# A nanobody at the surface of an Smr domain

The target was an Smr domain-containing protein from the Terrabacteria group.

Target sequence: MYRVDLHLKGETTESALYHLKQAIALSRKQHEKVLCAIVGYGSRGGTHKIQTAVLQELAVLKEKKQVKDYIIGSDMDLFSPRYQQLKGKEWIPEEVKRAKNPGEVIIIL

Starting nanobody, numbered sequentially along the chain: QVQLVETGGGLVQPGGSLRLSCTASGFTFIFSKMTWYRQAPGKQRELVAVIYSSDNSANYTDSVRGRFTISRDNTKNMVYLQMNSLKPEDTAVYYCNVNGSDSWGQGTQVTVSS

The predicted pose of the binder on its target:
């Protein structure tokens, strides 16, 4: 499983989306099934814009079938109907299921 | 740092409706699952409804399913609980919560009494 950090110092919305798309392409080339995107948590201003842009882009990529699915780490609980459905269809590494990190988005390729 | 303010409670007759609101700040709202809990006197706080951040999907405890609807407005950082067909058993202080954290507001009292 690859990890990409989209919340580096000085990151812009445009550069974060570029790095996301590069990480997706690399993960596919390497036959990885899951990519973890680190978008950060709790920042003001520019970080909120990156988080919003990443979610919007992933929704577009899912609609275009360029990714299978995605889920924010804190949404991975047994009460979630979406997580139960996803968990039954897709392999998700145990370390991310345990961590449930709200600053991460788990991308199914 | 996390601030949660619940409003919209009140006294209502059985069969009535109320809409609770939760104003949230101090965390990344669009990445947070939001939950309504309630606590009746002498009882443990119990889960009522949750709304997830990835897709705005929701789930409910069985006692409120079909009667209550959780929703969110990410532009206003607000979470709502529409409560219909209220019963005396719904009488409690209602709290919103972020990501299952230990941060709590003062809650809002809902009283359903004939």

All structures and binding effects described here were computed rather than measured.

## Around the target's aspartates

The first design, Tyr52Gly + Ser54Ala, ranked far below the starting nanobody, which remained the baseline. In CDR2, Tyr52 had rested against target Asp75, Asp77 and Ser80, hydrogen-bonding to Asp77 and the Ser80 backbone. Ser54 had bonded to target Asp75 and the Ile72 backbone. The substitutions removed both hydroxyls and the ring, and no reliable pose emerged to show which loss mattered more.

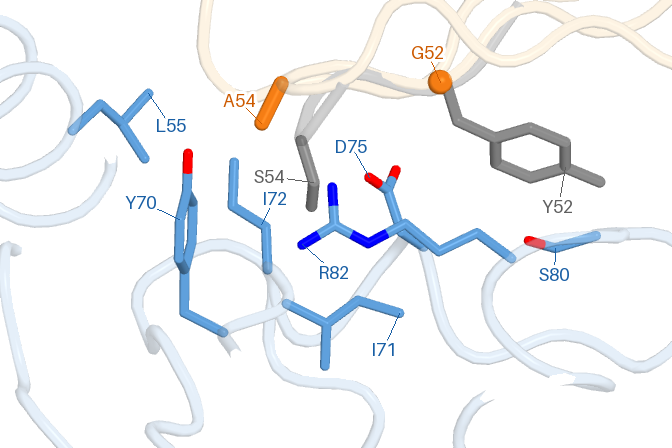
Tyr52Gly + Ser54Ala overlaid on the earlier pose, with old side chains gray, new ones orange and target residues, including Ile72, Asp75 and Ser80, blue. Only one of the repeated predictions is pictured each time, with dashes for its possible hydrogen bonds; the text follows the consensus of the predictions, so the two can differ.

Lys33Glu made the nanobody far less likely to bind, by the model. This CDR1 lysine had formed a salt bridge with target Asp77. The variant could not be placed with confidence, plausibly because reversing the charge turned attraction into repulsion.

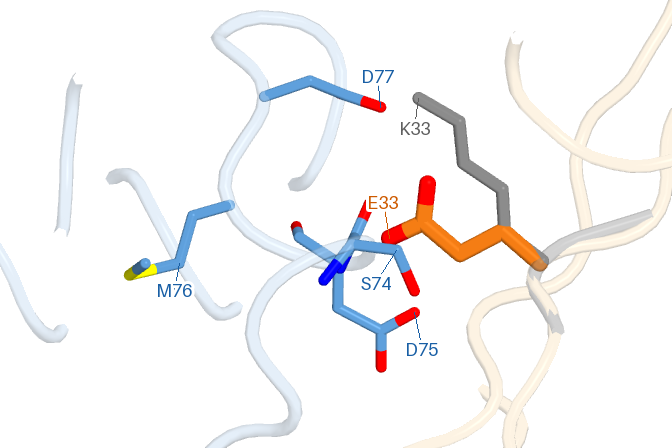
Lys33Glu overlaid on the earlier pose near target Asp75 and Asp77.

## The hydrophobic patch and the CDR2 turn

Ile30Thr + Phe31Tyr was expected to reduce affinity. In CDR1, Ile30 had lain against His48, Gln51 and Thr52 of a target helix, while Phe31 contacted Gln51 and a hydrophobic patch formed by Val39, Leu55, Ile72 and Val105. Added polarity may have suited this surface poorly, but the pose was uncertain and the two effects were inseparable.

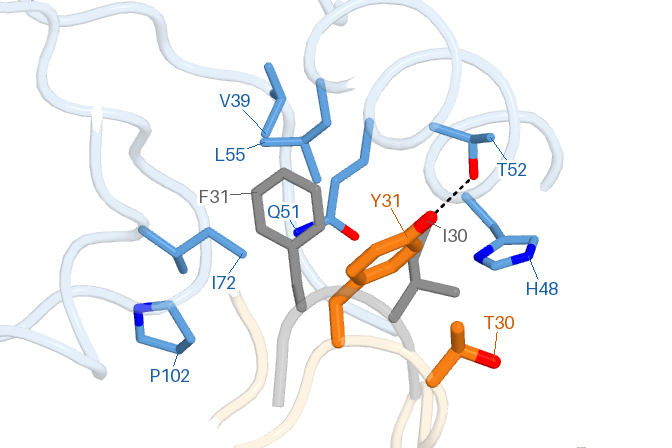
Ile30Thr + Phe31Tyr beside target His48, Gln51, Leu55 and Ile72.

Asp55Gly + Ser57Gly left the ranking essentially unchanged and was not kept. In CDR2, Asp55 gave up its salt bridge with target Arg82, and Ser54 lost its hydrogen bonds to the target; position 57 had no persistent contact either way. New packing of binder Asn56 against target Arg82, and binder Thr28 against target His48, may have compensated.

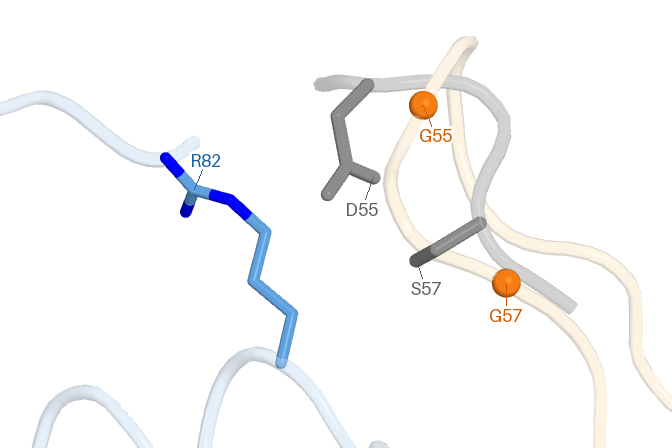
Asp55Gly + Ser57Gly near target Arg82.

With Ser54Thr + Gly100Asp, the modelled interface improved greatly, and this design became the baseline. Thr54 kept serine's hydrogen bonds to target Ile72 and Asp75 while adding contacts with Tyr70, Ile71 and Arg82. Threonine offers the same hydroxyl plus a methyl group, which plausibly filled space beside the target strand. In CDR3, where glycine had made no lasting contact, Asp100 lay near the like-charged target Asp77. The contacts pointed toward Thr54, although neither substitution was tested alone.

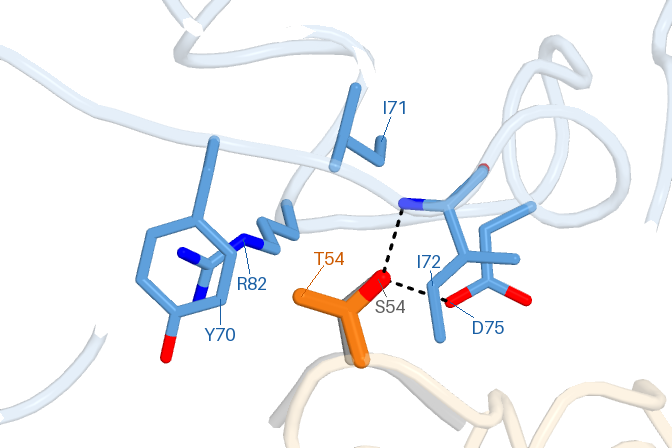
Ser54Thr beside target Tyr70, Ile71, Ile72, Asp75 and Arg82.

Thr54Gly + Asn99Gly ranked far lower than the new baseline. It removed the threonine side chain, with its packing and hydroxyl bonds, and the CDR3 amide that had hydrogen-bonded to target Ser74. No dependable pose remained, and the glycines may also have loosened both loops.

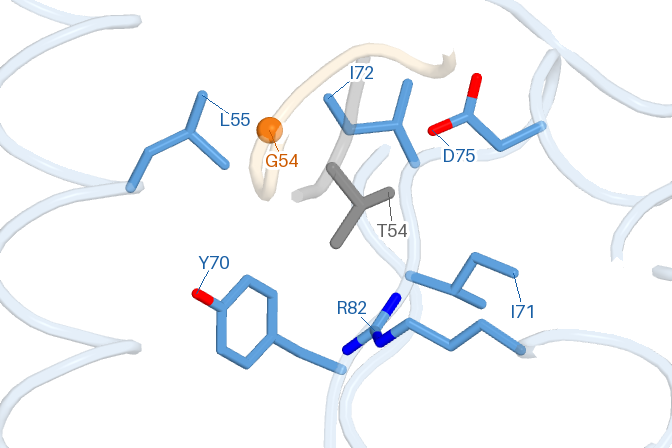
Thr54Gly beside target Tyr70, Ile72, Asp75 and Arg82.

## Along CDR1 and CDR2

Phe27Leu + Ser53Tyr was expected to hurt binding. In CDR1, leucine merely grazed target Gly42, as phenylalanine had. In CDR2, Tyr53 kept the backbone hydrogen bond to target Asp75, lost serine's side-chain bond, and reached Gln51, Leu55 and Ile72. Binder Phe31 had already been using that surface, so the extra ring may have crowded it.

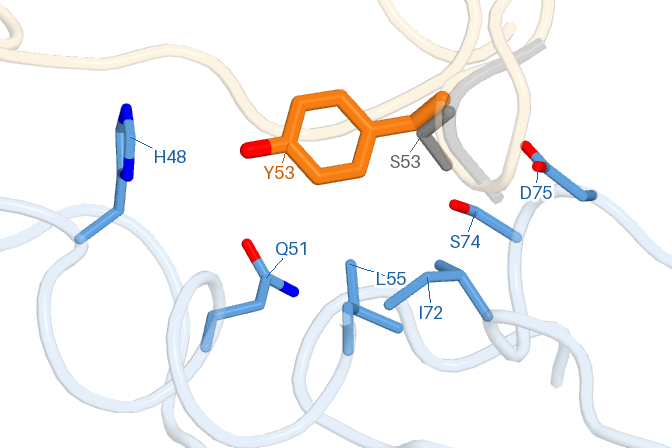
Ser53Tyr among target Gln51, Leu55, Ile72 and Asp75.

The modelled interface deteriorated with Thr28Tyr + Asn59Ser. Thr28 of CDR1 had contacted target Tyr41 and Gln51 and hydrogen-bonded to the Gly42 backbone. Tyrosine leaned against target Gly42 and His48 without that bond, its hydroxyl lying much farther from the main chain. Ser59 in CDR2 preserved asparagine's packing and hydrogen bond with target Phe79, making position 28 the likelier cause.

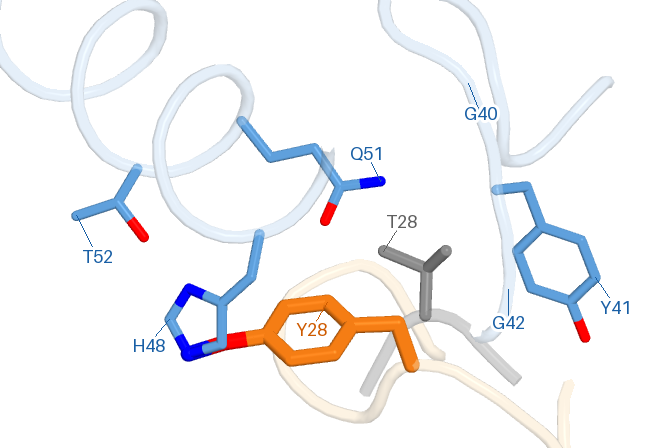
Thr28Tyr near target Tyr41, Gly42, His48 and Gln51.

Phe31Asp + Asn59Asp was predicted to reduce affinity sharply. The nanobody adopted a different pose, in which Asp31 had no stable contact with the target. Asp59 still touched target Phe79 but no longer bonded to its backbone. A small, charged side chain was probably a poor replacement for the ring on the hydrophobic patch.

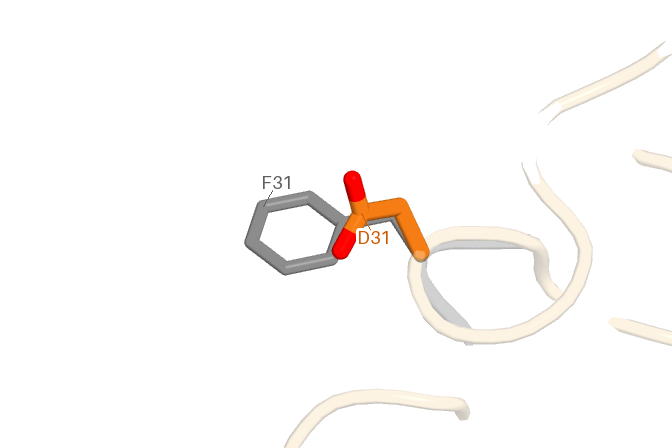
Phe31Asp with the old binder overlaid on the new pose and no target residue close enough to draw.

Ser57Trp ranked far below the baseline. Serine had only brushed target Pro81, whereas tryptophan lay against Pro81 and Arg82. Binder Asn59 also gained contact with target Pro81, while binder Tyr52 lost contact with target Phe79. The bulky ring may have disturbed the seating of CDR2, but these contacts did not explain so large a decline.

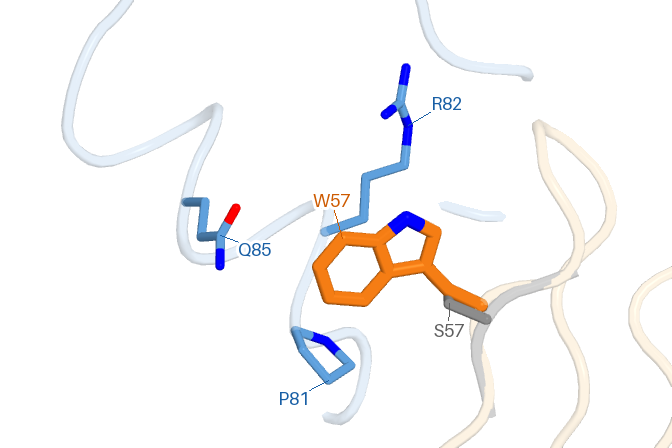
Ser57Trp beside target Pro81, Arg82 and Gln85.

By the model, Lys33Asp + Asp55Ser was much less likely to bind. It removed the partners of target Asp77 and Arg82 in their salt bridges, and the pose became unreliable. Losing Asp55 had been tolerated earlier, whereas Lys33Glu alone had been very costly, so an acid facing target Asp77 was the more probable cause.

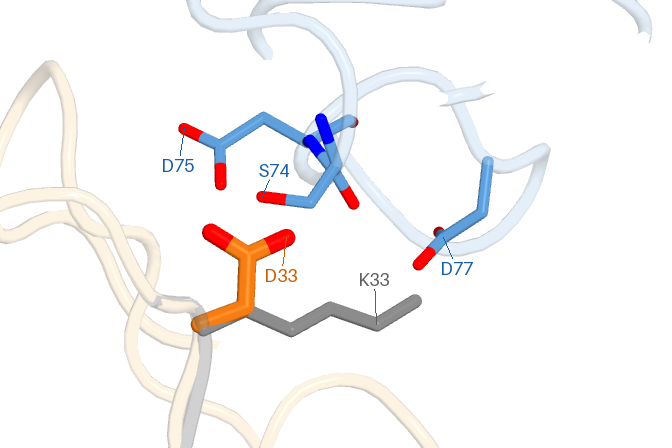
Lys33Asp overlaid on the earlier pose near target Ser74, Asp75 and Asp77.

Phe31Tyr + Thr54Gly caused the modelled interface to deteriorate markedly. Tyr31 retained most of phenylalanine's packing and hydrogen-bonded to the target Pro102 backbone, but lost contact with Val105 and the backbone bond to Ser74. Gly54 kept only its backbone bond to target Asp75. The losses at position 54 looked more extensive, though each substitution had already appeared in a lower-ranked design.

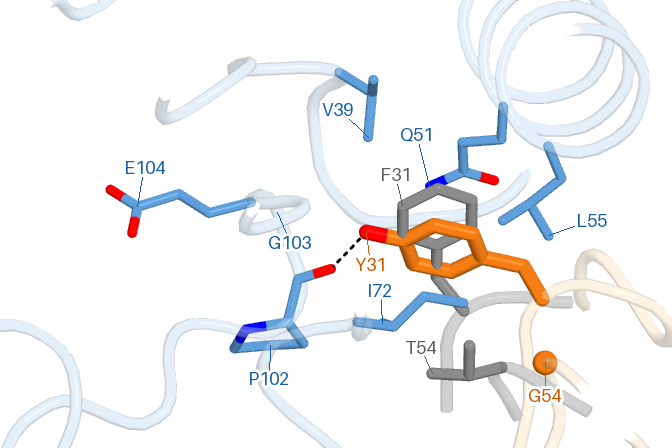
Phe31Tyr + Thr54Gly with target Val39, Leu55, Ile72 and Pro102.

## CDR2 against Asp75

Ser53Ala was expected to enhance affinity and was carried into the baseline. Alanine kept the backbone hydrogen bond to target Asp75 while giving up the side-chain one, and binder Asn59 regained contact with target Pro81. Serine's bond may not have repaid the cost of taking its hydroxyl out of water. Together with the tyrosine design, this suggested a preference for a small nonpolar side chain.

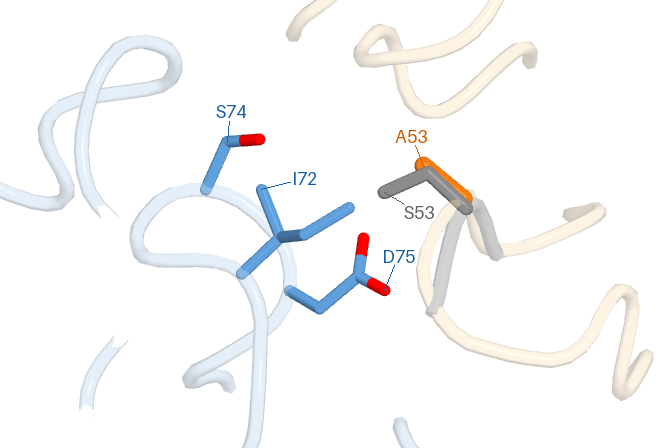
Ser53Ala beside target Ile72, Ser74 and Asp75.

Ile30Lys + Tyr52Thr ranked higher still and became the baseline. Lys30 only skimmed target His48 and Thr52, where isoleucine had packed. Binder Thr52 sat against target Asp75, Ser80 and Arg82, without tyrosine's hydrogen bonds or its contacts with Asp77, Phe79 and Pro81. Meanwhile, binder Lys33 gained a hydrogen bond to the target Ser74 backbone, and binder Phe31 exchanged target Val39 and Val105 for target Thr52. The loops may have settled into a better fit, but neither substitution could be credited separately.

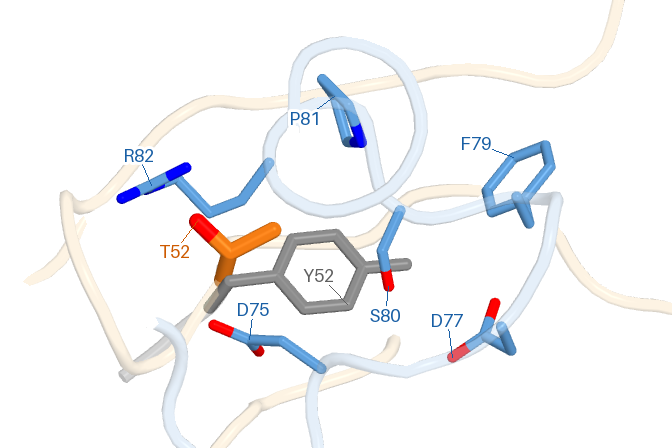
Tyr52Thr near target Asp75, Asp77, Ser80 and Arg82.

Thr52Ile + Thr54Gln was expected to hurt binding badly. Isoleucine touched the same target residues as threonine. Gln54 bonded to the backbone of target Tyr70 and Ile72 but lost the side-chain bond to Asp75. Binder Phe31 and Ala53 also lost their packing with target Ile72, and binder Lys33 its packing with target Ser74, suggesting that the larger side chains pushed neighboring residues away.

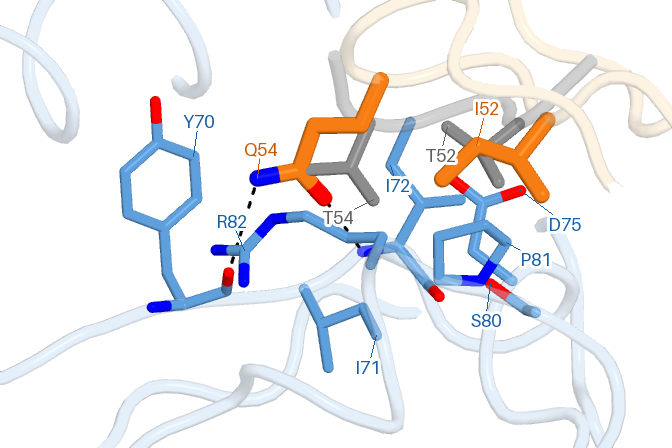
Thr52Ile + Thr54Gln beside target Tyr70, Ile72, Asp75 and Arg82.

## CDR1 and CDR3 around Tyr41

Phe27Tyr + Phe31Val left the nanobody far less likely to bind, according to the model. Binder Phe27 had rested on target Tyr41, and binder Phe31 had spanned target His48, Gln51, Thr52, Leu55 and Ile72. Valine was probably too short to cover that surface, although without a trustworthy pose an effect of Tyr27 could not be excluded.

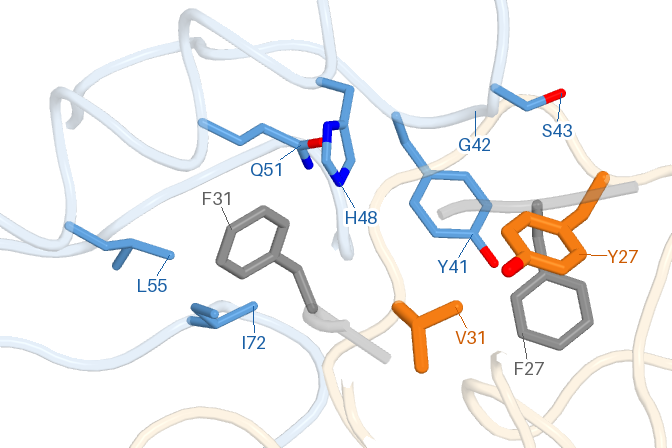
Phe27Tyr + Phe31Val overlaid on the earlier pose near target Tyr41, Gln51, Leu55 and Ile72.

Asn99Tyr + Asp100His ranked far lower. In the baseline, Asn99 had hydrogen-bonded to target Tyr41 and Ser74 and touched Pro102. Binder Asp100, though still near target Asp77, had by then formed a salt bridge with target Lys100. The variant had no well-defined pose, perhaps because the rings could reproduce neither the compact amide's bonds nor the negative charge.

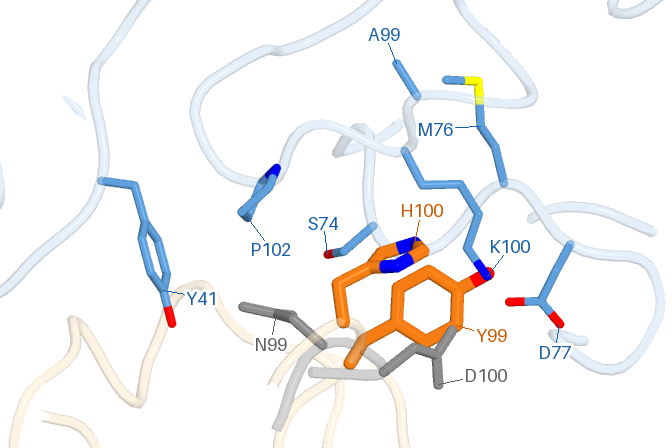
Asn99Tyr + Asp100His overlaid on the earlier pose near target Tyr41, Ser74, Asp77 and Lys100.

## What the target wants from a binder

The best design carried Ile30Lys + Tyr52Thr + Ser53Ala + Ser54Thr + Gly100Asp. It ranked far above the starting nanobody, and its interface was predicted with confidence.

Final sequence: QVQLVETGGGLVQPGGSLRLSCTASGFTFKFSKMTWYRQAPGKQRELVAVITATDNSANYTDSVRGRFTISRDNTKNMVYLQMNSLKPEDTAVYYCNVNDSDSWGQGTQVTVSS

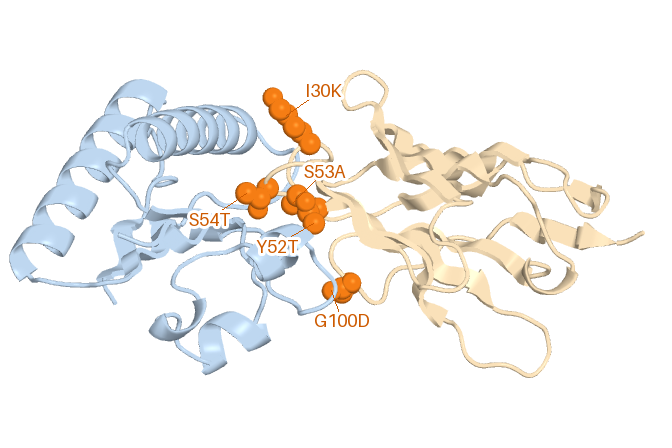
The final complex, with the target pale blue, the binder pale orange and side chains that differ from the start shown as orange spheres.

In CDR1, the predictions favored phenylalanine at position 31 against target Leu55 and Ile72, a positive charge at 33 facing target Asp77, and a short hydroxyl side chain at 28 for the target Gly42 backbone. Position 30 did not need to be hydrophobic.

In CDR2, they favored compact residues around target Asp75: threonine at 52, alanine at 53, and threonine at 54 to combine hydrogen bonding with packing. Binder Asn59 and the untested framework residues Leu47 and Thr61, along with Val50, covered target Phe79. In CDR3, the favored design had an amide at 99 for target Tyr41 and Ser74, and an acid at 100 for target Lys100.

The predictions argued most directly against an acid at binder position 33 and a bulky ring at 57. Paired substitutions also counseled against replacing Phe31 or Thr54, or placing tyrosine at 28, 53 or 99. Overall, close-fitting side chains were predicted to serve this target better than larger ones that simply touched more of it.